# An antibody Fv against a PilZ domain-containing protein

The target is a PilZ domain-containing protein from Bacillaceae.

Target sequence: MRYKREEAFRFQFRTPLEATVKIIHLNRKKQETPSFPAAIMDISPNGTKFKSPMDIAIDENQYLMEISFNLDEKSIRMLGEPVWKKSVGSHSIYGFNGLEDEQTRCEIIQALKEYSKKLYHDLKTKQ

Starting Fv, numbered sequentially along each chain: VH: EVQLQQSGTVLARPGTSVKMSCKASGYDFTRSYIHWVKQRPGQGLEWIGSINIKNGDTNYKQKFKGKAKLTAVTSASTAYMEVNSLTNEDSAVYYCTRSVGGPTFNYWGQGTLVTVSA VL: DIQMTQTTSSLSASLGDRVTIGCRASQDIDDDLNWYQQKPDGAVRLLIYYADRLFSGVPSRFSGSGSGTHFSLTISNLEQEDIGTYFCHQYYSDPLTFGSGTKLEIK

The predicted pose of the binder on its target:
């Protein structure tokens, strides 16, 4: 499993996918903060790389977050935590690890298959 | 793979202390909480407390304040729990478990049996 | 403290059955509820988190439902390996608390 895990499978978006992020717990304390915008740069069945203008203090704090997005008309929500940050101008790029949700893993795989089919069809009709 | 390996069975006398260990591997130990859970024979699970590995902050259930002490050595990827002033009521299996992000205990140690008898 | 109540302390069922285990919280805990399985040898594993999210590697015959104060764990097509004790667990606020457990036996 470790050398052939689905987590080695990663899809990079040509145009980052619109998403929202919500902080559920901060240092184990329940939060009622509003969602903030993000854009997914790549995705795997159990993780994303996303960018956001929101500065999240991941070195000082531990977070439980939910990232929500639509992929191929499917609404997907992944719970997880940010694990690294890179500041780039007015935005930061975050590595996000999911909490290993079997249903979310399957939904992402299926949605990416359908998304890829539609992208291929669109390229073909331009000839 | 994530693993939590706990120290072996302890036979102890009343009034003494025991210090048990929980060695973590397969993930970034510093990005987790370690929680400890007590289970007396034939009973359910009881949360003792947690330690934030990033900063060392601890939180205890009230009945365990002053009874249990949680520590960690990050360079050894090991968390510890010391239980003092042992009585027969402390005879139990003690589990360590980790949480990341929120208090979801996604990986558990195998448990440490502590038996207190005269 | 938030009390978690599992009214059924033990349950006996046949292979292939569908069983449902309930859990009630003494206050609204949103979806901050997990389910764990303890095998007869004492090994504990996560089954369901955030009320209805199936943890990776757990068979799809396990499912969770509920929100707020009433939650359930359902096991469809019961198998021999499902013998054990099932605990709900709230993490809405400290102290973290577990239900008293429901022991599942196969006839």
């Amino acid at each position: 499993m470790r050398y052939k895990r689905e987590e080695a499978f990663r899809f990079q978006f040509r145009t980052p996918l619109e998403a929202t992020v919500k902080i559920i717990h901060l240092n184990r304390k329940k939060q009622e903060t509003p969602s903030f915008p993000a854009a997914i740069m790549d995705i795997s069945p159990n993780g994303t790389k996303f960018k956001s203008p929101m500065d999240i203090a991941i070195d000082e704090n531990q977070y439980l977050m939910e990232i929500s997005f639509n992929l191929d008309e499917k609404s997907i929500r992944m719970l997880g935590e940010p694990v690294w940050k890179k500041s780039v101008g007015s935005h930061s790029i975050y590595g996000f690890n999911g909490l290993e949700d079997e249903q979310t893993r399957c939904e992402i795989i299926q949605a990416l298959k359908e998304y890829s089919k539609k992208l291929y069809h669109d390229l073909k009709t331009k000839q | 793979e994530v693993q939590l390996q706990q120290s072996g069975t302890v036979l102890a006398r009343p009034g003494t202390s025991v210090k048990m260990s929980c060695k973590a591997s397969g993930y970034d130990f510093t990005r987790s909480y370690i929680h400890w859970v007590k289970q007396r024979p034939g009973q359910g699970l009881e949360w003792i407390g947690s330690i934030n590995i990033k900063n060392g902050d601890t939180n205890y259930k009230q009945k365990f304040k002053g009874k249990a002490k949680l520590t960690a050595v990050t360079s050894a990827s090991t968390a510890y729990m010391e239980v003092n002033s042992l009585t027969n009521e402390d005879s139990a299996v003690y589990y360590c478990t980790r949480s990341v992000g929120g208090p979801t205990f996604n990986y558990w140690g195998q448990g440490t049996l502590v038996t207190v008898s005269a | 403290d938030i009390q978690m109540t599992q009214t059924t302390s033990s349950l006996s069922a046949s292979l292939g059955d569908r069983v449902t285990i309930g859990c009630r919280a003494s206050q609204d805990i949103d979806d901050d509820l997990n389910w764990y399985q303890q095998k007869p040898d004492g090994a504990v594993r996560l089954l369901i988190y955030y009320a209805d999210r199936l943890f990776s590697g757990v068979p799809s015959r396990f499912s969770g439902s509920g929100s707020g104060t009433h939650f359930s764990l359902t096991i469809s097509n019961l198998e021999q390996e499902d013998i054990g004790t099932y605990f709900c667990h709230q993490y809405y606020s400290d102290p973290l608390t577990f239900g008293s457990g429901t022991k599942l036996e196969i006839k």

All structures and binding changes here are computed predictions, not measurements.

## The heavy CDR3 loop

The first candidate combines heavy G102E with light Y91V. Heavy G102 only grazes target L64, while light Y91 rests against target H25. Predicted binding is far weaker, and neither new residue can be placed reliably. A glutamate may crowd the loop, or valine may be too short to replace the ring against H25. With both changed together, the cause stays open, and the starting design remains the running best.

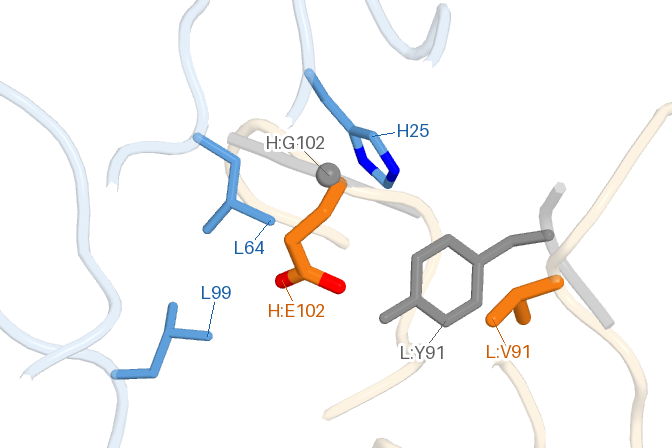
Heavy G102E and light Y91V with target H25, L64 and L99; in the close-ups, old side chains are gray, new ones orange and target residues blue. Dashes in these pictures mark polar contacts in a single prediction; some don't hold up in repeat predictions, and the text doesn't count them.

Next comes heavy G101N, at a glycine in light contact with target Q62, Y63, L64 and E81. Predicted affinity falls, so the mutation is dropped. The asparagine lies against Y63, L64 and E81, hydrogen bonding to the Y63 backbone and to E81. These added contacts do not explain the loss. Perhaps the loop needs glycine's small size or backbone freedom.

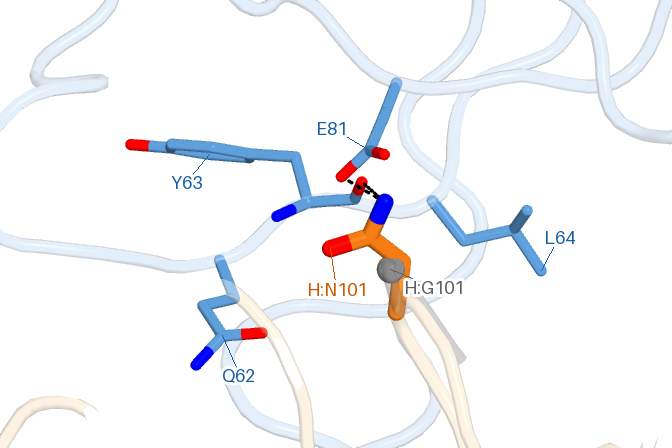
Heavy G101N beside target Q62, Y63, L64 and E81.

## The CDR2 loops and their neighbours

Light L54P replaces a leucine that leans on target E102 and shares a backbone hydrogen bond with it. The modelled interface is about as good as before, and the running best stands. Proline keeps the bond and leans on target Q103 instead. Elsewhere, heavy R31 gains a salt bridge to target E81, and the light G57 backbone bonds to E102. Position 54 may matter more for its backbone than for its side chain.

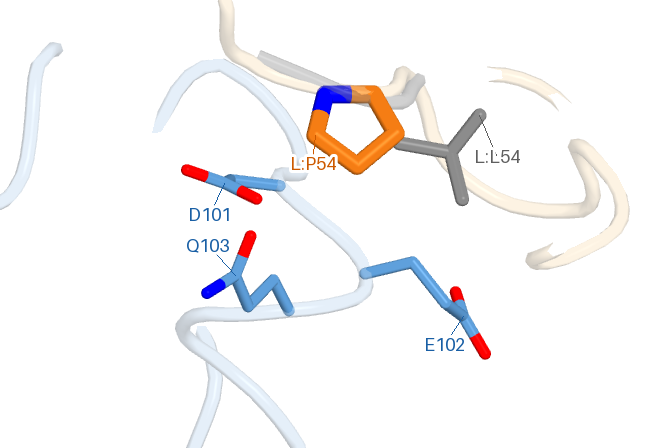
Light L54P with target D101, E102 and Q103.

Heavy K54N is then paired with light S56G. The lysine hydrogen bonds to the backbone of target I58. The serine sits against target E100, bonds to it backbone to backbone, and also bonds to target E102. The pair is expected to enhance affinity and becomes the running best. Heavy N54 only skims target D59, E60 and Q62, while light G56 retains just the backbone bond. Heavy Y33 now meets target N27, and the light G57 backbone reaches E102. Both old side-chain bonds appear dispensable, but neither mutation can be credited alone.

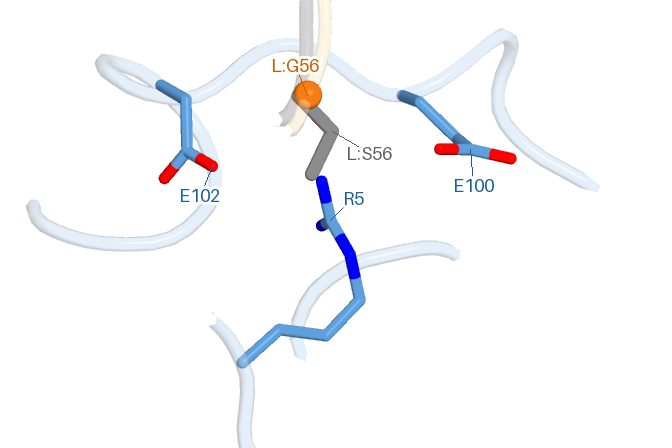
Light S56G near target R5, E100 and E102.

The following candidate carries heavy N52Y and light L96D. Heavy N52 hydrogen bonds to target Q62, and light L96 brushes target R28. The modelled interface deteriorates sharply, and both mutations are discarded. The tyrosine finds no lasting partner, and the heavy S32 backbone also loses its bond to Q62. Light D96 forms a salt bridge with R28, but light D94 loses its own, so one bridge merely replaces another. Lost bonding to Q62 or the cost of partly burying an aspartate could be responsible.

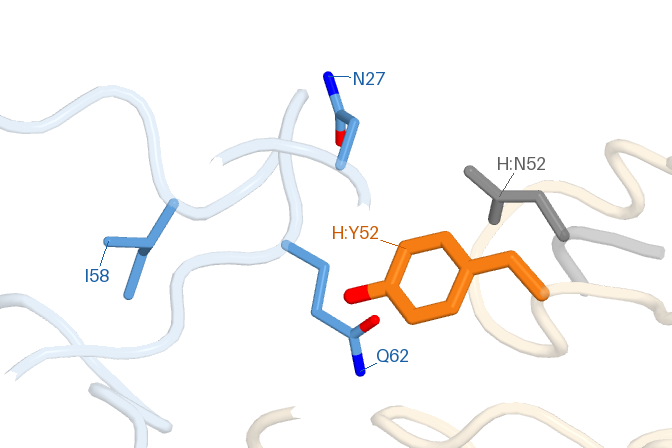
Heavy N52Y with target N27, I58 and Q62.

Heavy N54S comes with light Y49P. Heavy N54 has only faint contacts around target D59, E60 and Q62. Light Y49, a framework residue just before CDR2, covers target L79, L99 and E100 and bonds to the E100 backbone. Predicted binding is weaker, leaving the running best unchanged. The serine just grazes Q62, and the proline makes no consistent contact. Removing the ring from two leucines is the likelier cause, although the serine may contribute.

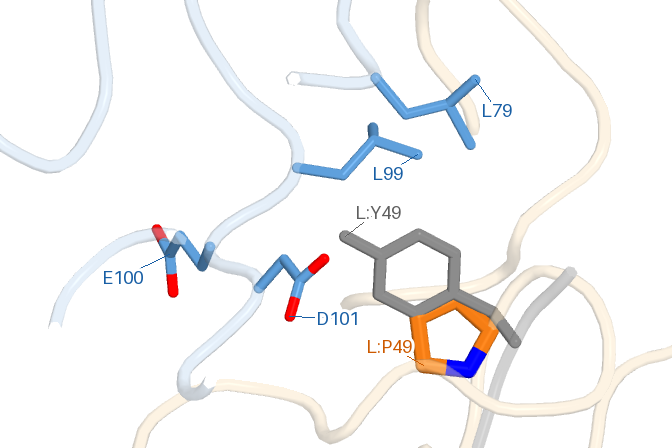
Light Y49P beside target L79, L99, E100 and D101.

## Around target R28, K30 and L79

Heavy P103N arrives together with light Y50F/G56A. Heavy P103 makes marginal contact with target H25 and R28, light Y50 rests on target L79, and light G56 has its backbone bond to target E100. Predicted affinity rises, and all three mutations enter the running best.

Heavy N103 lies along R28 and hydrogen bonds to both its backbone and its side chain. The backbones of heavy G101 and G102 now bond to target E81 and R28, respectively, and heavy V100 meets target L99, although heavy Y107 releases E100. Light F50 spreads across target I24, H25, L64 and L79, a largely nonpolar patch that plausibly suits a ring without a hydroxyl. Light A56 keeps the backbone bond and adds contact with E100. This candidate alone cannot divide the credit.

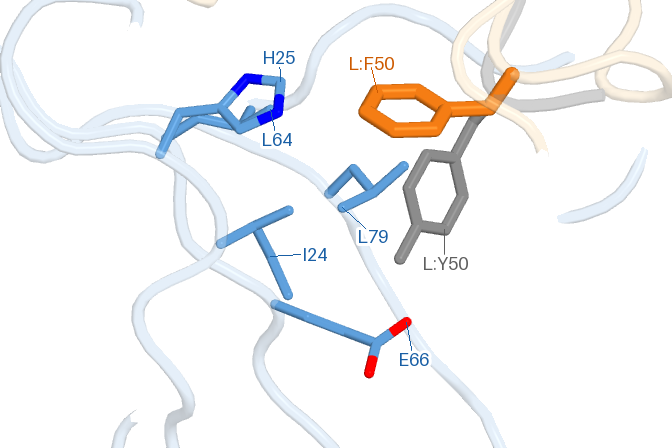
Light Y50F among target I24, H25, L64, E66 and L79.

Another candidate joins heavy G102R to light D30K/Y92F. The glycine's backbone bonds to target R28. Light D30 forms a salt bridge with target K30, which light Y92 also contacts. This combination is expected to reduce affinity greatly and is set aside. Heavy R102 presses against target H25 and R28 and bonds to the R28 backbone, but heavy N103 loses its bond to that backbone and heavy G101 loses its bond to target E81. Both new light residues scarcely reach target K30. Positive charges placed beside a target arginine and lysine are plausible culprits, as is crowding of the loop.

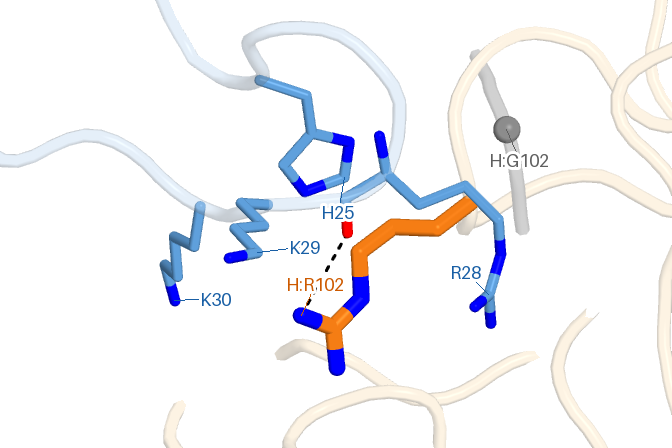
Heavy G102R with target H25, R28, K29 and K30, the old binder overlaid on the new pose.

Light Y49F removes the hydroxyl from a tyrosine that now lies against target L99 and D101 and hydrogen bonds to both backbones. The modelled interface improves, making this the running best. Phenylalanine keeps contact with both residues without those bonds, and light G57 loses its backbone bond to target E102. The ring seems to be the useful part. A partly buried hydroxyl must give up water, and its bonds here may not repay that cost.

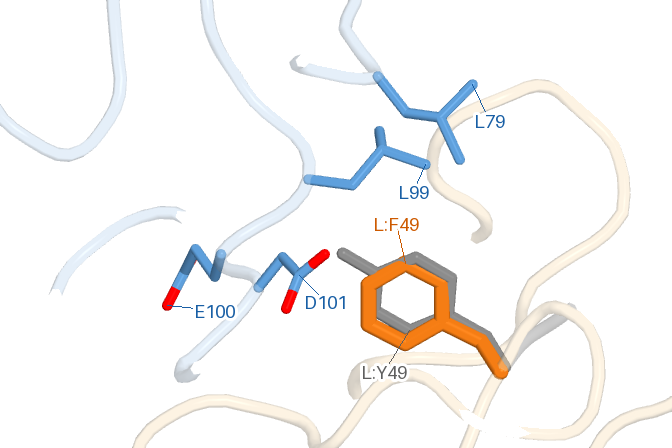
Light Y49F with target L79, L99, E100 and D101.

## Heavy position 103 and the CDR1 loop

Heavy N103P restores the starting proline in place of the asparagine that bonds to the backbone and side chain of target R28. Predicted affinity falls steeply, so the asparagine stays. Proline only skims target H25 and R28. The backbone bonds from heavy G101 and G102 disappear too, as does the contact between heavy V100 and target L99. This single mutation isolates the value of N103, which appears both to grip R28 and to let the whole loop settle against the target.

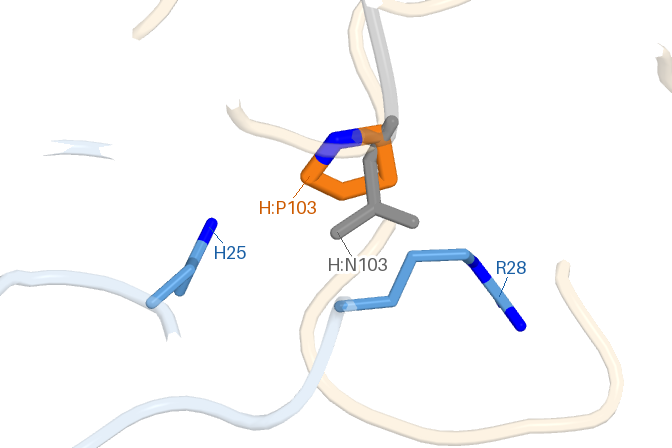
Heavy N103P beside target H25 and R28.

Heavy N103W exchanges the same R28-bonding asparagine for a large aromatic residue. Predicted binding is much weaker, and the running best holds. Tryptophan touches target H25, R28, Q62 and L64 but makes no hydrogen bond to R28. Heavy H35 also loses R28, light R53 its salt bridge to target D101, and light Y92 its contact with target K30. Broader coverage apparently cannot replace a precise polar fit, and the bulk may displace other contacts.

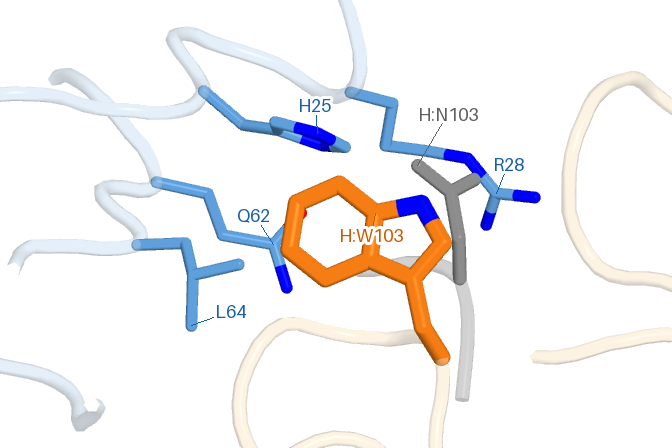
Heavy N103W among target H25, R28, Q62 and L64.

Heavy G101A/N103G is combined with light F49Y. Beforehand, the heavy G101 backbone bonds to target E81, heavy N103 holds target R28, and light F49 covers target L99 and D101. The modelled interface deteriorates badly, and none of the three is kept. Alanine contacts target Q62, Y63 and L64 in place of the E81 bond. Heavy G103 has no stable contact, and heavy G102 lets go of R28. The tyrosine adds contact with target L79 and bonds to the L99 backbone, while light F50 loses L64. Each mutation undoes a feature that earlier candidates favor, so all three may contribute.

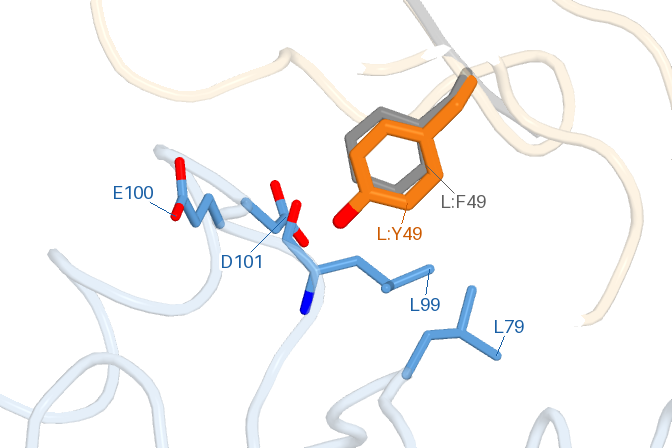
Light F49Y against target L79, L99, E100 and D101.

Heavy N103S accompanies light Y92L, changing the asparagine on target R28 and the tyrosine on target K30. The pair is expected to reduce affinity and is not carried forward. Serine keeps a hydrogen bond to the R28 side chain but lacks the backbone bond and the close fit, while leucine still reaches K30. A partial hold on R28 would fit the other results at position 103, though the leucine's share is unknown.

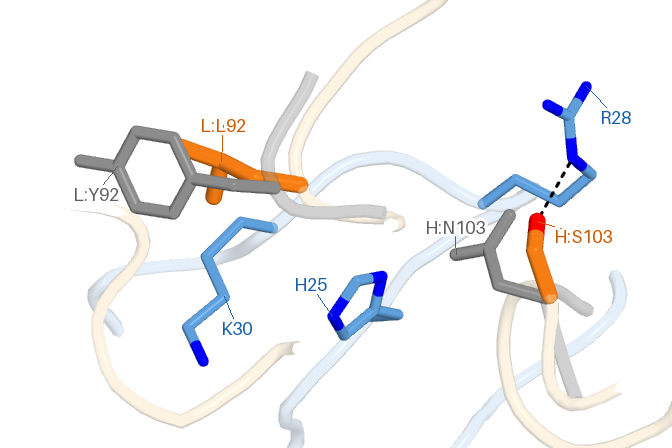
Heavy N103S and light Y92L with target H25, R28 and K30.

Heavy S32H alters a CDR1 serine that only grazes target Q62. Predicted affinity is essentially unchanged, and the serine is retained. Histidine brushes Q62 and target E81 without engaging either firmly, which suggests that there is room here but little for this side chain to gain.

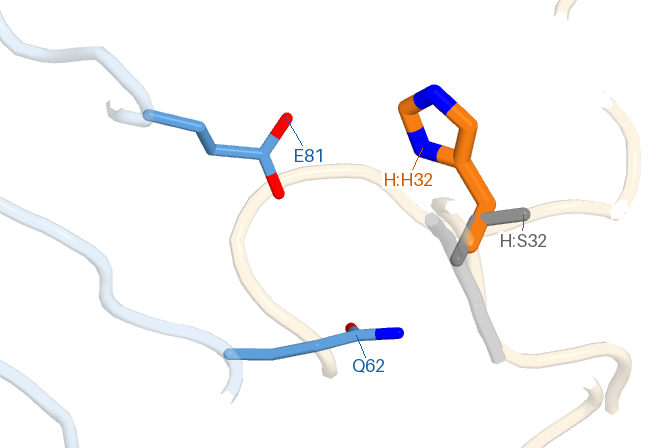
Heavy S32H near target Q62 and E81.

## The interface as a whole

The best design overall is the candidate that introduced light Y49F. Relative to the start, it carries heavy K54N/P103N and light Y49F/Y50F/S56A. Its interface is modelled with confidence, and its predicted binding is far stronger.

Final sequence: VH: EVQLQQSGTVLARPGTSVKMSCKASGYDFTRSYIHWVKQRPGQGLEWIGSININNGDTNYKQKFKGKAKLTAVTSASTAYMEVNSLTNEDSAVYYCTRSVGGNTFNYWGQGTLVTVSA VL: DIQMTQTTSSLSASLGDRVTIGCRASQDIDDDLNWYQQKPDGAVRLLIFFADRLFAGVPSRFSGSGSGTHFSLTISNLEQEDIGTYFCHQYYSDPLTFGSGTKLEIK

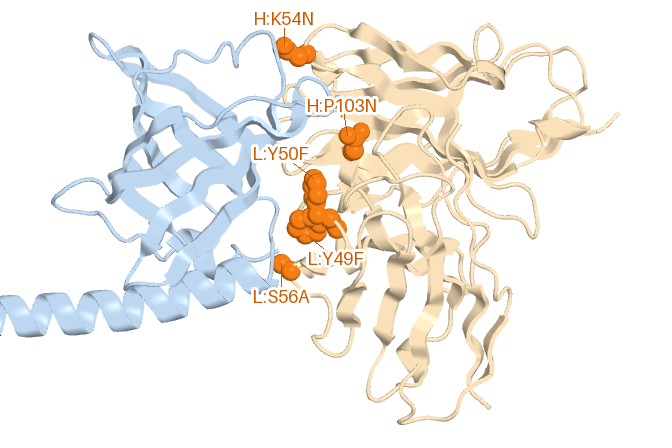
The whole final complex, with the target pale blue, the binder pale orange and side chains that differ from the start as orange spheres.

The predictions favor a close hold on target R28. Asparagine at heavy 103 is the best-supported choice, with heavy Y33 and H35 against the arginine and light D94 supplying a salt bridge. Glycines at heavy 101 and 102 bond through their backbones to target E81 and R28.

On the light chain, they favor phenylalanine at 49 against target L99 and D101. Phenylalanine at 50 suits target L64 and L79, though it was never tested alone. The backbones of light 54 and 56 pair with target E102 and E100, and the better designs have a small residue at 56. Light Y91 and Y92 cover target H25 and K30. Complementary charges complete the modelled interface, with light D30 and D32 facing target K30 and light R53 facing target E66 and D101, although their separate contributions are untested.

The predictions argue against proline or tryptophan at heavy 103 and asparagine at heavy 101. Less certainly, because these mutations came with others, they disfavor large charged residues at heavy 102, tyrosine at heavy 52, a positive charge opposite target K30, and removing the rings at light 49 or 91.